# Fitting a helical minibinder to a DUF5069 protein

How can a small helical protein cover greasy side chains when charged ones lie right beside them? This site on the DUF5069 domain-containing protein of Roseimicrobium sp. ORNL1 mixes leucine, isoleucine and phenylalanine with arginine, glutamate and exposed loop backbone. Nonpolar groups benefit from burial, while polar groups need partners to replace the water they lose.

Target sequence: MNPPQRSPREKVGGLFYFGRMLDKIRVHQRGELPEEYHPNFGLAIGMDGRMCSYLGVAFAEVCTRVQQGGTDEEILAWCCEHSGFQLTEERVYIWNEFARKVGWNDLPGRFLRRVKAEDGLADRDDLVTAFEIIDFREGRAK

Starting binder, 65 residues: SEKARREAQGQEVKNAIFAVLLHIYSRTGDDRFFDLTMRMLKSGNLDEALAAQDDAEALIREVSQ

Modelled complex:
């Protein structure tokens, strides 16, 4: 299956994940998001929720904004204006270092390892973080 | 609308209890909490979310004794 969304590593405004989140929202609004992605869609402690919380916006507000169209950059600018978030190089760095390490020695790590084991990947000790697991599952990494 | 309101309520139920379940599973490794976390994630409506919440609260009470 070809994933309908880009890698979480692709950047918009320097931020990991934001572009992937917008792809998921767009596909979901067309009724085309595969069922396997529905449990995490907009989940508050998932990456959608954390991306929105970091930018100071609600996921539902972003969904409404996406429905109006526009580029990734226009929607990111809207998020920042809406919440008053100043998108500085420091804040991009902090998000990116957090996002790329989710699953490593942290709260979700045990859960991710168990989900990975359920998928038959228990022996893949090289797949630790959410980003690594996602890109492997979606055929971007080996 | 009533449908939209119930969907928002279901999402609030998921958000309120999911973090607690994930935290307990992270600390204990007790697979009953993994199973409830997955069940909550997969709930498709308010009634399923409330049922999962009730079972989660019952399990939390059981293990806290």
């Amino acid at each position: 299956m070809n994933p309908p969304q880009r890698s979480p590593r692709e950047k918009v405004g320097g931020l990991f994940y934001f572009g992937r989140m917008l792809d998921k929202i767009r596909v979901h609004q067309r009724g085309e998001l595969p069922e396997e992605y529905h449990p995490n869609f907009g989940l508050a402690i998932g990456m959608d929720g954390r991306m929105c919380s970091y930018l100071g916006v609600a996921f539902a507000e972003v969904c409404t904004r996406v429905q109006q169209g526009g580029t990734d950059e226009e929607i990111l600018a809207w998020c920042c204006e809406h919440s008053g978030f100043q998108l500085t190089e420091e804040r991009v760095y902090i998000w990116n270092e957090f996002a790329r390490k989710v699953g490593w020695n942290d709260l979700p790590g045990r859960f991710l390892r168990r989900v990975k084991a359920e998928d038959g990947l228990a022996d893949r000790d090289d797949l630790v973080t959410a980003f690594e697991i996602i890109d492997f599952r979606e055929g971007r990494a080996k | 609308s009533e449908k939209a309101r119930r969907e928002a309520q279901g999402q609030e139920v998921k958000n309120a209890i999911f973090a607690v379940l994930l935290h307990i599973y992270s600390r204990t490794g007790d697979d009953r909490f993994f199973d409830l976390t997955m069940r909550m994630l997969k709930s498709g409506n308010l009634d399923e979310a409330l049922a999962a919440q009730d079972d989660a609260e019952a399990l939390i009470r059981e293990v806290s004794q």

Every structure and binding outcome here is predicted by computation, not measured. Each step mutates the parent, meaning the best design so far.

## Step 1: D31E

Problem: What follows from lengthening Asp31, in binder helix 2, to glutamate?

Solution: D31E is expected to help and is carried forward. Asp31 forms a salt bridge with target Arg114, whereas Glu31 pairs with target Arg110, and the binder shifts. Binder Lys3 now pairs with target Glu35, and binder Glu7 hydrogen-bonds to target His28 and His38, while some packing against target Ile45 and Leu107 disappears. The gain may reflect this whole rearrangement.

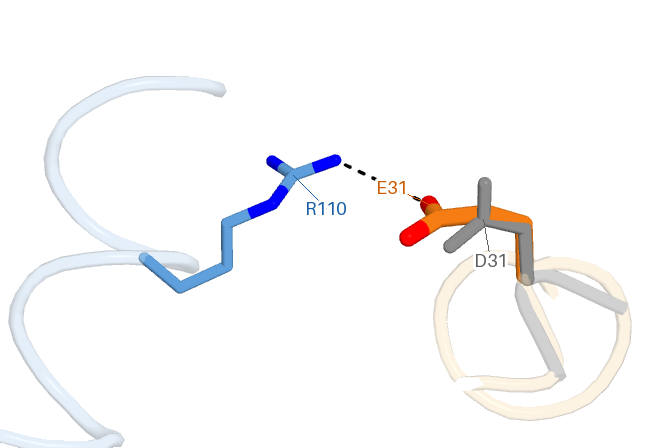
D31E near target Arg110, with the old binder laid onto the new pose (old side chain gray, new orange, target residues blue). Throughout, dashed lines are the polar contacts of just the one model drawn; the text follows the consensus of the predictions, so the two can differ.

## Step 2: N15E

Problem: Does it matter if Asn15, in binder helix 1, becomes a charged glutamate?

Solution: N15E leaves predicted binding about the same, so the parent stays. Both side chains rest against target Ala44 and hydrogen-bond to its backbone, and Glu15 also touches target Leu43. Elsewhere, binder Gln11 gains contact with that leucine as binder Phe18 loses it. Such exchanges may cancel out.

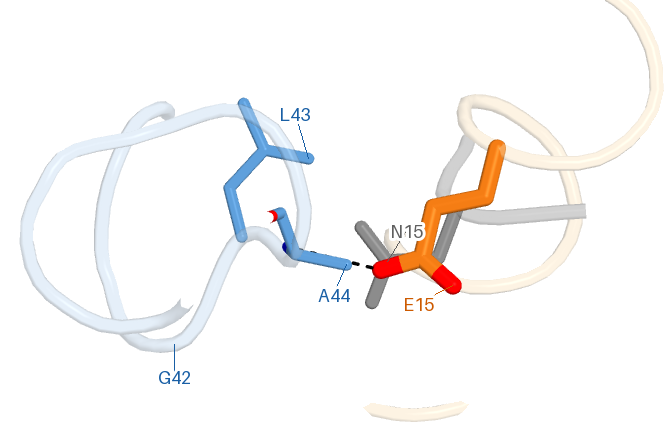
N15E beside target Gly42, Leu43 and Ala44.

## Step 3: G10H

Problem: What happens when Gly10, in binder helix 1, acquires a histidine ring?

Solution: G10H is predicted to bind worse than this parent and is set aside. Neither residue contacts the target consistently. Binder Leu22 and Tyr25 gain packing, but binder Lys3 and Glu7 let go of target Glu35 and His38, respectively, suggesting an indirect effect.

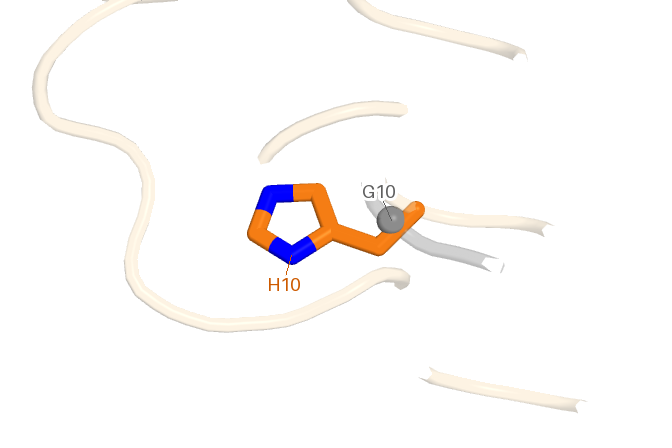
G10H, with no target residue near enough to draw.

## Step 4: K14L

Problem: How does the binder fare with leucine replacing Lys14 in helix 1?

Solution: K14L is expected to hurt greatly and is dropped. Lys14 lies against target Leu43 and hydrogen-bonds to the backbone of target Pro39, while the mutant cannot be placed reliably. Leucine offers hydrocarbon but no side-chain donor, so the missing hydrogen bond is a plausible cause.

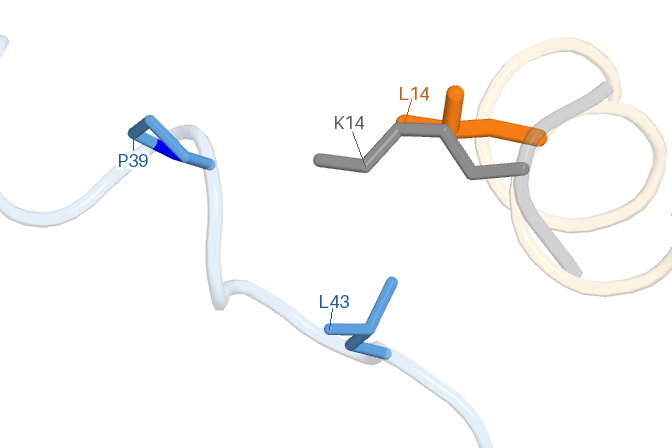
K14L laid onto the parent's pose, near target Pro39 and Leu43.

## Step 5: K14P

Problem: What does proline do at the same binder position?

Solution: K14P is predicted to diminish binding sharply, and Lys14 stays. Again no dependable binding arrangement emerges. Proline cannot supply lysine's hydrogen bond to target Pro39, and it may also distort the helix.

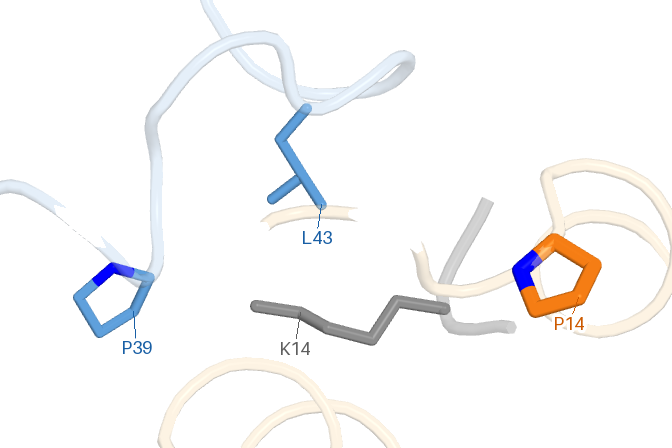
K14P laid onto the parent's pose, near target Pro39 and Leu43.

## Step 6: K14E+N15K

Problem: What if binder Lys14 becomes glutamate while neighboring Asn15 becomes lysine?

Solution: The double mutant is predicted to bind far worse and is discarded. The parent's residues hydrogen-bond to the target backbone at Pro39 and Ala44, but the mutant's placement is uncertain. Losing the donor at position 14 would fit all three replacements there, although N15K's share cannot be separated.

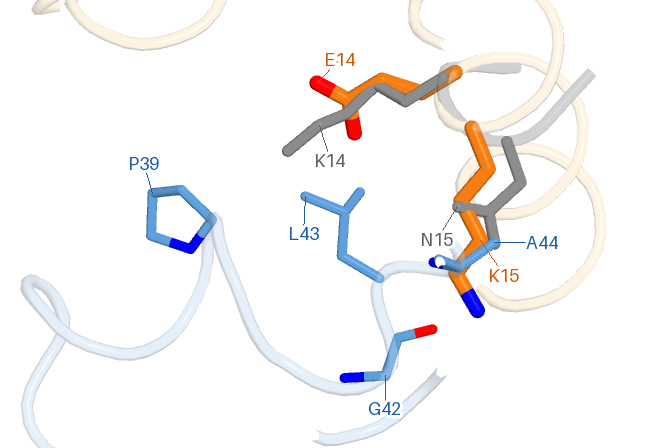
K14E+N15K laid onto the parent's pose, with target Pro39, Gly42, Leu43 and Ala44.

## Step 7: L41I+K42G

Problem: In binder helix 2, what comes of changing Leu41 to isoleucine and Lys42 to glycine?

Solution: Predicted binding is essentially unchanged, and the parent is retained. Ile41 keeps leucine's contacts with target Ile45 and Phe111 and adds target Leu43. Gly42 gives up the salt bridge to target Glu118 and only grazes target Pro39. Either that bridge matters little or the added packing offsets its loss.

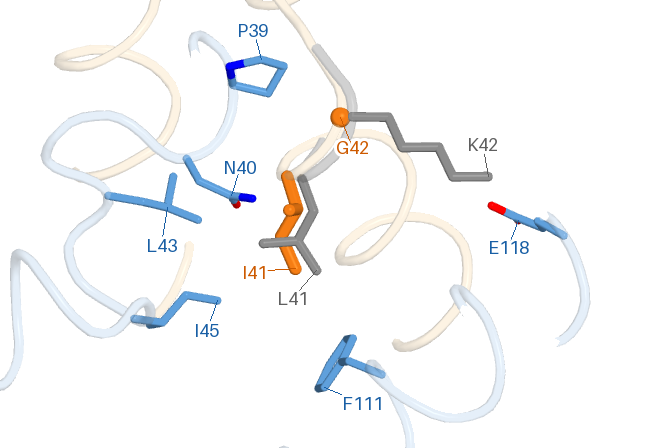
L41I+K42G among target Pro39, Leu43, Ile45, Phe111 and Glu118.

## Step 8: F34Q

Problem: What is the effect of exchanging Phe34, in binder helix 2, for glutamine?

Solution: F34Q is expected to hurt badly and is not kept. The parent's ring nestles against target Arg110, Phe111 and Arg114, whereas the mutant has no trustworthy fit. A smaller, polar amide probably cannot replace a broad aromatic face against the target's ring and arginine stems.

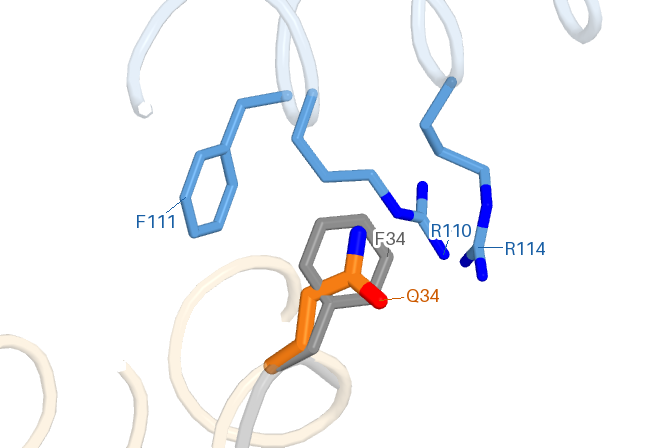
F34Q laid onto the parent's pose, with target Arg110, Phe111 and Arg114.

## Step 9: Q53R

Problem: Does arginine in place of Gln53, in binder helix 3, make a difference?

Solution: Q53R is predicted to boost binding and joins D31E in the parent. Neither side chain has a lasting contact with the target, so the contacts do not explain the gain.

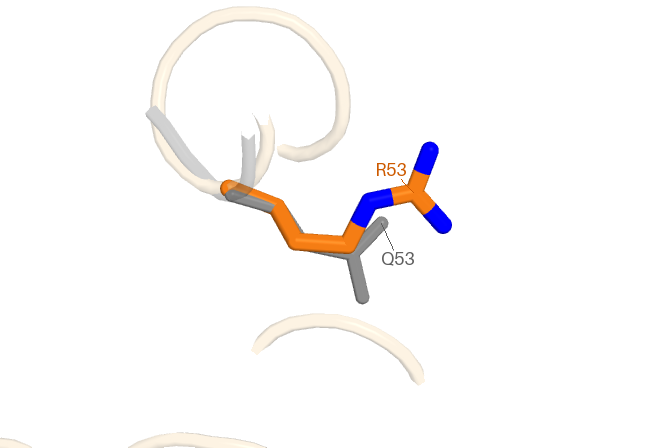
Q53R, with no target residue near enough to draw.

## Step 10: K42R

Problem: What happens when binder Lys42 becomes arginine, keeping its positive charge?

Solution: K42R is predicted to bind much worse, so lysine remains. Both residues form a salt bridge with target Glu118, leaving the loss unexplained. A chemically conservative mutation can still change a prediction greatly.

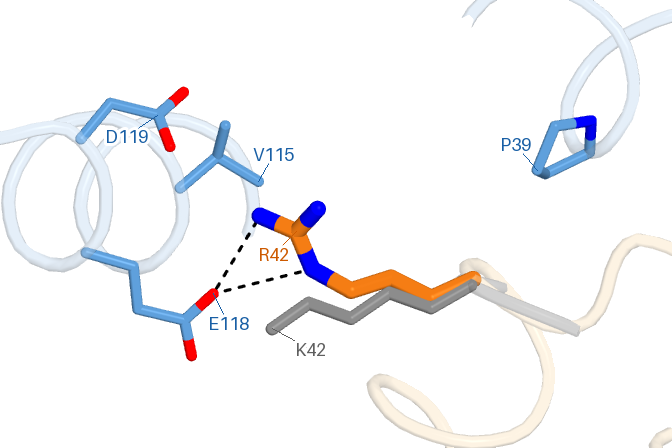
K42R near target Pro39, Val115, Glu118 and Asp119.

## Step 11: L41K

Problem: How does the design respond to lysine in place of binder Leu41?

Solution: L41K is predicted to diminish binding severely and is dropped. Leu41 sits against target Ile45 and Phe111. Lys41 instead touches target Pro39 and hydrogen-bonds to target Asn40, and other contacts rearrange. Since isoleucine is tolerated in step 7, this position probably needs a nonpolar side chain to cover the greasy patch.

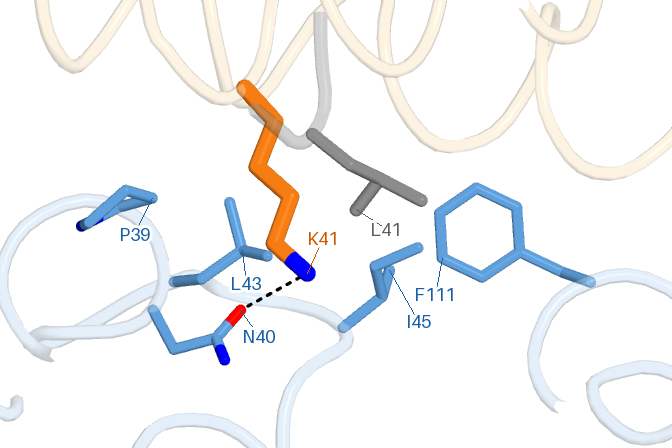
L41K among target Pro39, Asn40, Leu43, Ile45 and Phe111.

## Step 12: G10H

Problem: What does histidine at binder position 10 do in a parent that now carries Q53R?

Solution: This time G10H is expected to help, and it is carried forward. Like glycine, His10 makes no persistent target contact. Binder Phe18, Ala19 and His23 gain packing with target Phe111, Ile45 and Leu107, respectively, while binder Lys3 and Glu7 release target Glu35 and His28. Better nonpolar coverage may be responsible, and the contrast with step 3 suggests that a mutation's effect can depend on its parent.

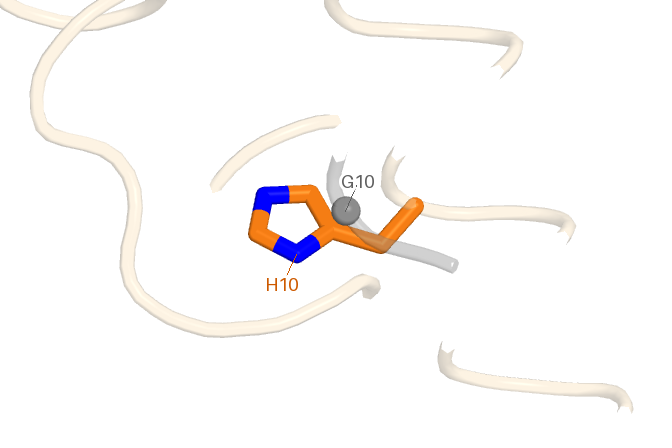
G10H, with no target residue within drawing range.

## Step 13: S26Q+T28E

Problem: Near the end of binder helix 1, what if Ser26 becomes glutamine and Thr28 glutamate?

Solution: The pair is expected to hurt greatly and is set aside. Ser26 hydrogen-bonds to the backbone of target Leu107 and, through its own backbone, to target Arg110. Gln26 keeps only the packing against Leu107, and Glu28 loses threonine's faint touch on Arg110. New salt bridges elsewhere do not compensate. Small serine may suit this close approach, but neither mutation is tested alone.

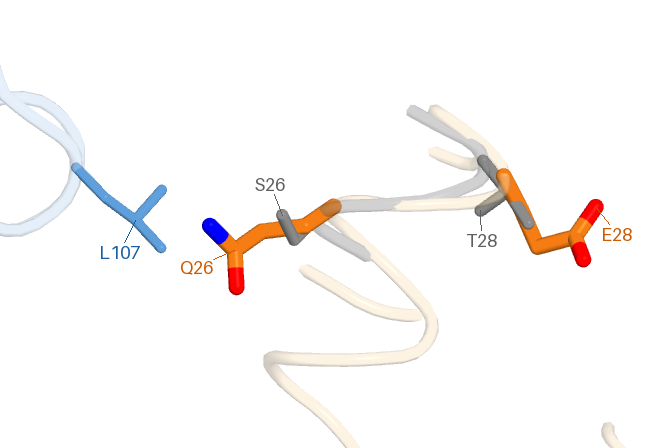
S26Q+T28E near target Leu107, with the old binder laid onto the new pose.

## Step 14: M38K+E57I

Problem: What results from lysine replacing binder Met38 in helix 2 and isoleucine replacing Glu57 in helix 3?

Solution: This design is predicted to bind better and becomes the parent. Lys38 preserves methionine's contact with target Phe111 and adds packing and a salt bridge with target Glu118. Lysine's hydrocarbon stem and charged tip seem suited to this border between nonpolar and acidic surface. Position 57 has no steady target contact before or after, yet the credit belongs to the pair, since neither mutation is isolated.

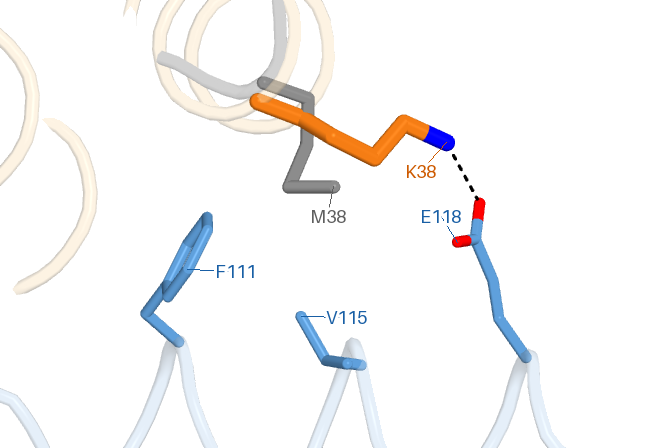
M38K beside target Phe111, Val115 and Glu118.

## Step 15: L22P+Y25F

Problem: In binder helix 1, what follows from turning Leu22 into proline and Tyr25 into phenylalanine?

Solution: Together they are predicted to diminish binding drastically and are discarded. Leu22 covers target Leu107, Pro108 and Phe111, and Tyr25 lies against target Arg110, Phe111 and Arg114. The mutant cannot be positioned with confidence. Proline plausibly disrupts the helix and its packing, though losing tyrosine's hydroxyl may also contribute.

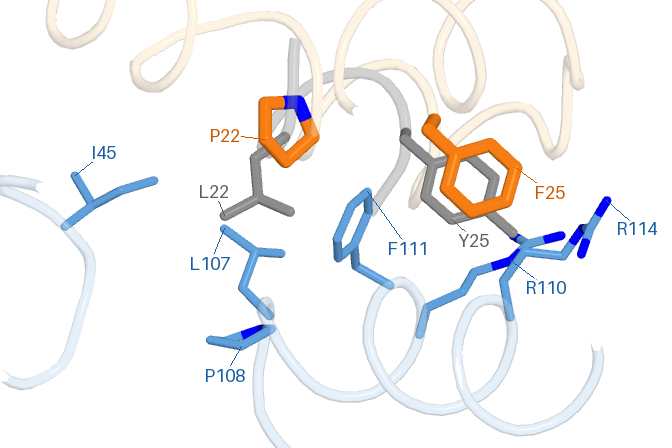
L22P+Y25F with target Leu107, Pro108, Arg110, Phe111 and Arg114.

## Step 16: F18Y

Problem: What does adding a hydroxyl to Phe18, in binder helix 1, change?

Solution: F18Y is predicted to bind about equally well, and the parent stands. Either ring rests on target Leu43 and Ile45, so the hydroxyl appears to be tolerated without adding anything.

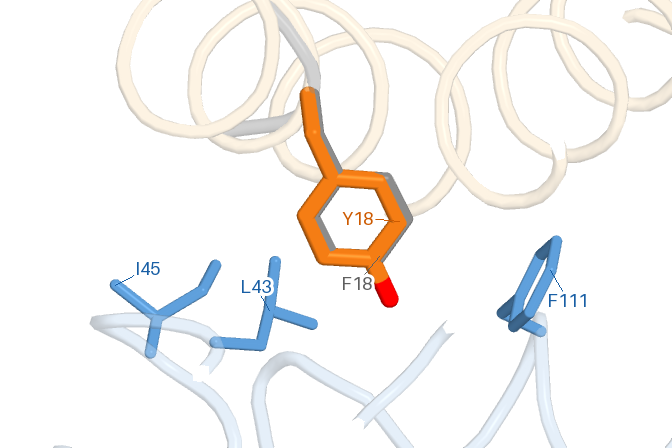
F18Y near target Leu43, Ile45 and Phe111.

## The resulting design

The best design is G10H+D31E+M38K+Q53R+E57I. It is predicted to bind far better than the start, with a confidently modelled interface.

Final sequence: SEKARREAQHQEVKNAIFAVLLHIYSRTGDERFFDLTKRMLKSGNLDEALAARDDAIALIREVSQ

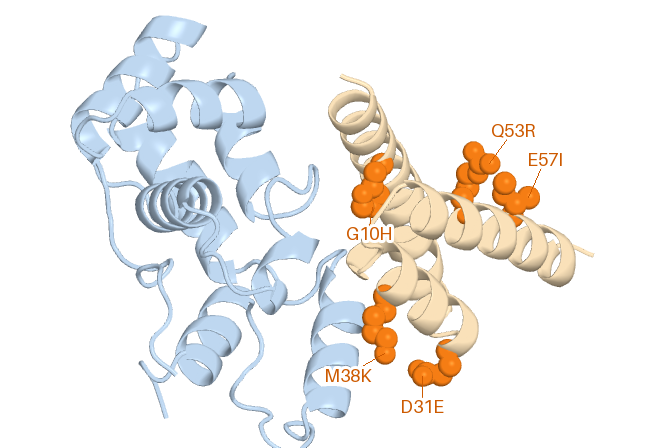
The whole final complex, with the target pale blue, the binder pale orange and side chains that differ from the start as orange spheres.

## What this target wants from a binder

The predictions favor a nonpolar center. An aromatic ring at binder position 18 covers target Leu43 and Ile45, and binder Leu22 and His23 meet target Leu107. Binder Tyr25, Phe34, Thr37 and an aliphatic residue at 41 gather around target Phe111.

Around that center, they favor hydrogen bonds to the target's loop backbone: binder Lys14 to Pro39, Asn15 (or glutamate) to Ala44, and Ser26 to Leu107. Complementary charges complete the rim, with binder Lys38 beside target Glu118 and binder Glu31 beside the target's arginines, pairing with Arg114 in the final model. Binder Arg53 and, in its presence, His10 are favored without steady target contact.

The predictions disfavor removing binder Lys14, putting polar residues at 34 or 41, and using arginine at 42. They also argue against proline within helix 1 and against enlarging positions 26 and 28 together.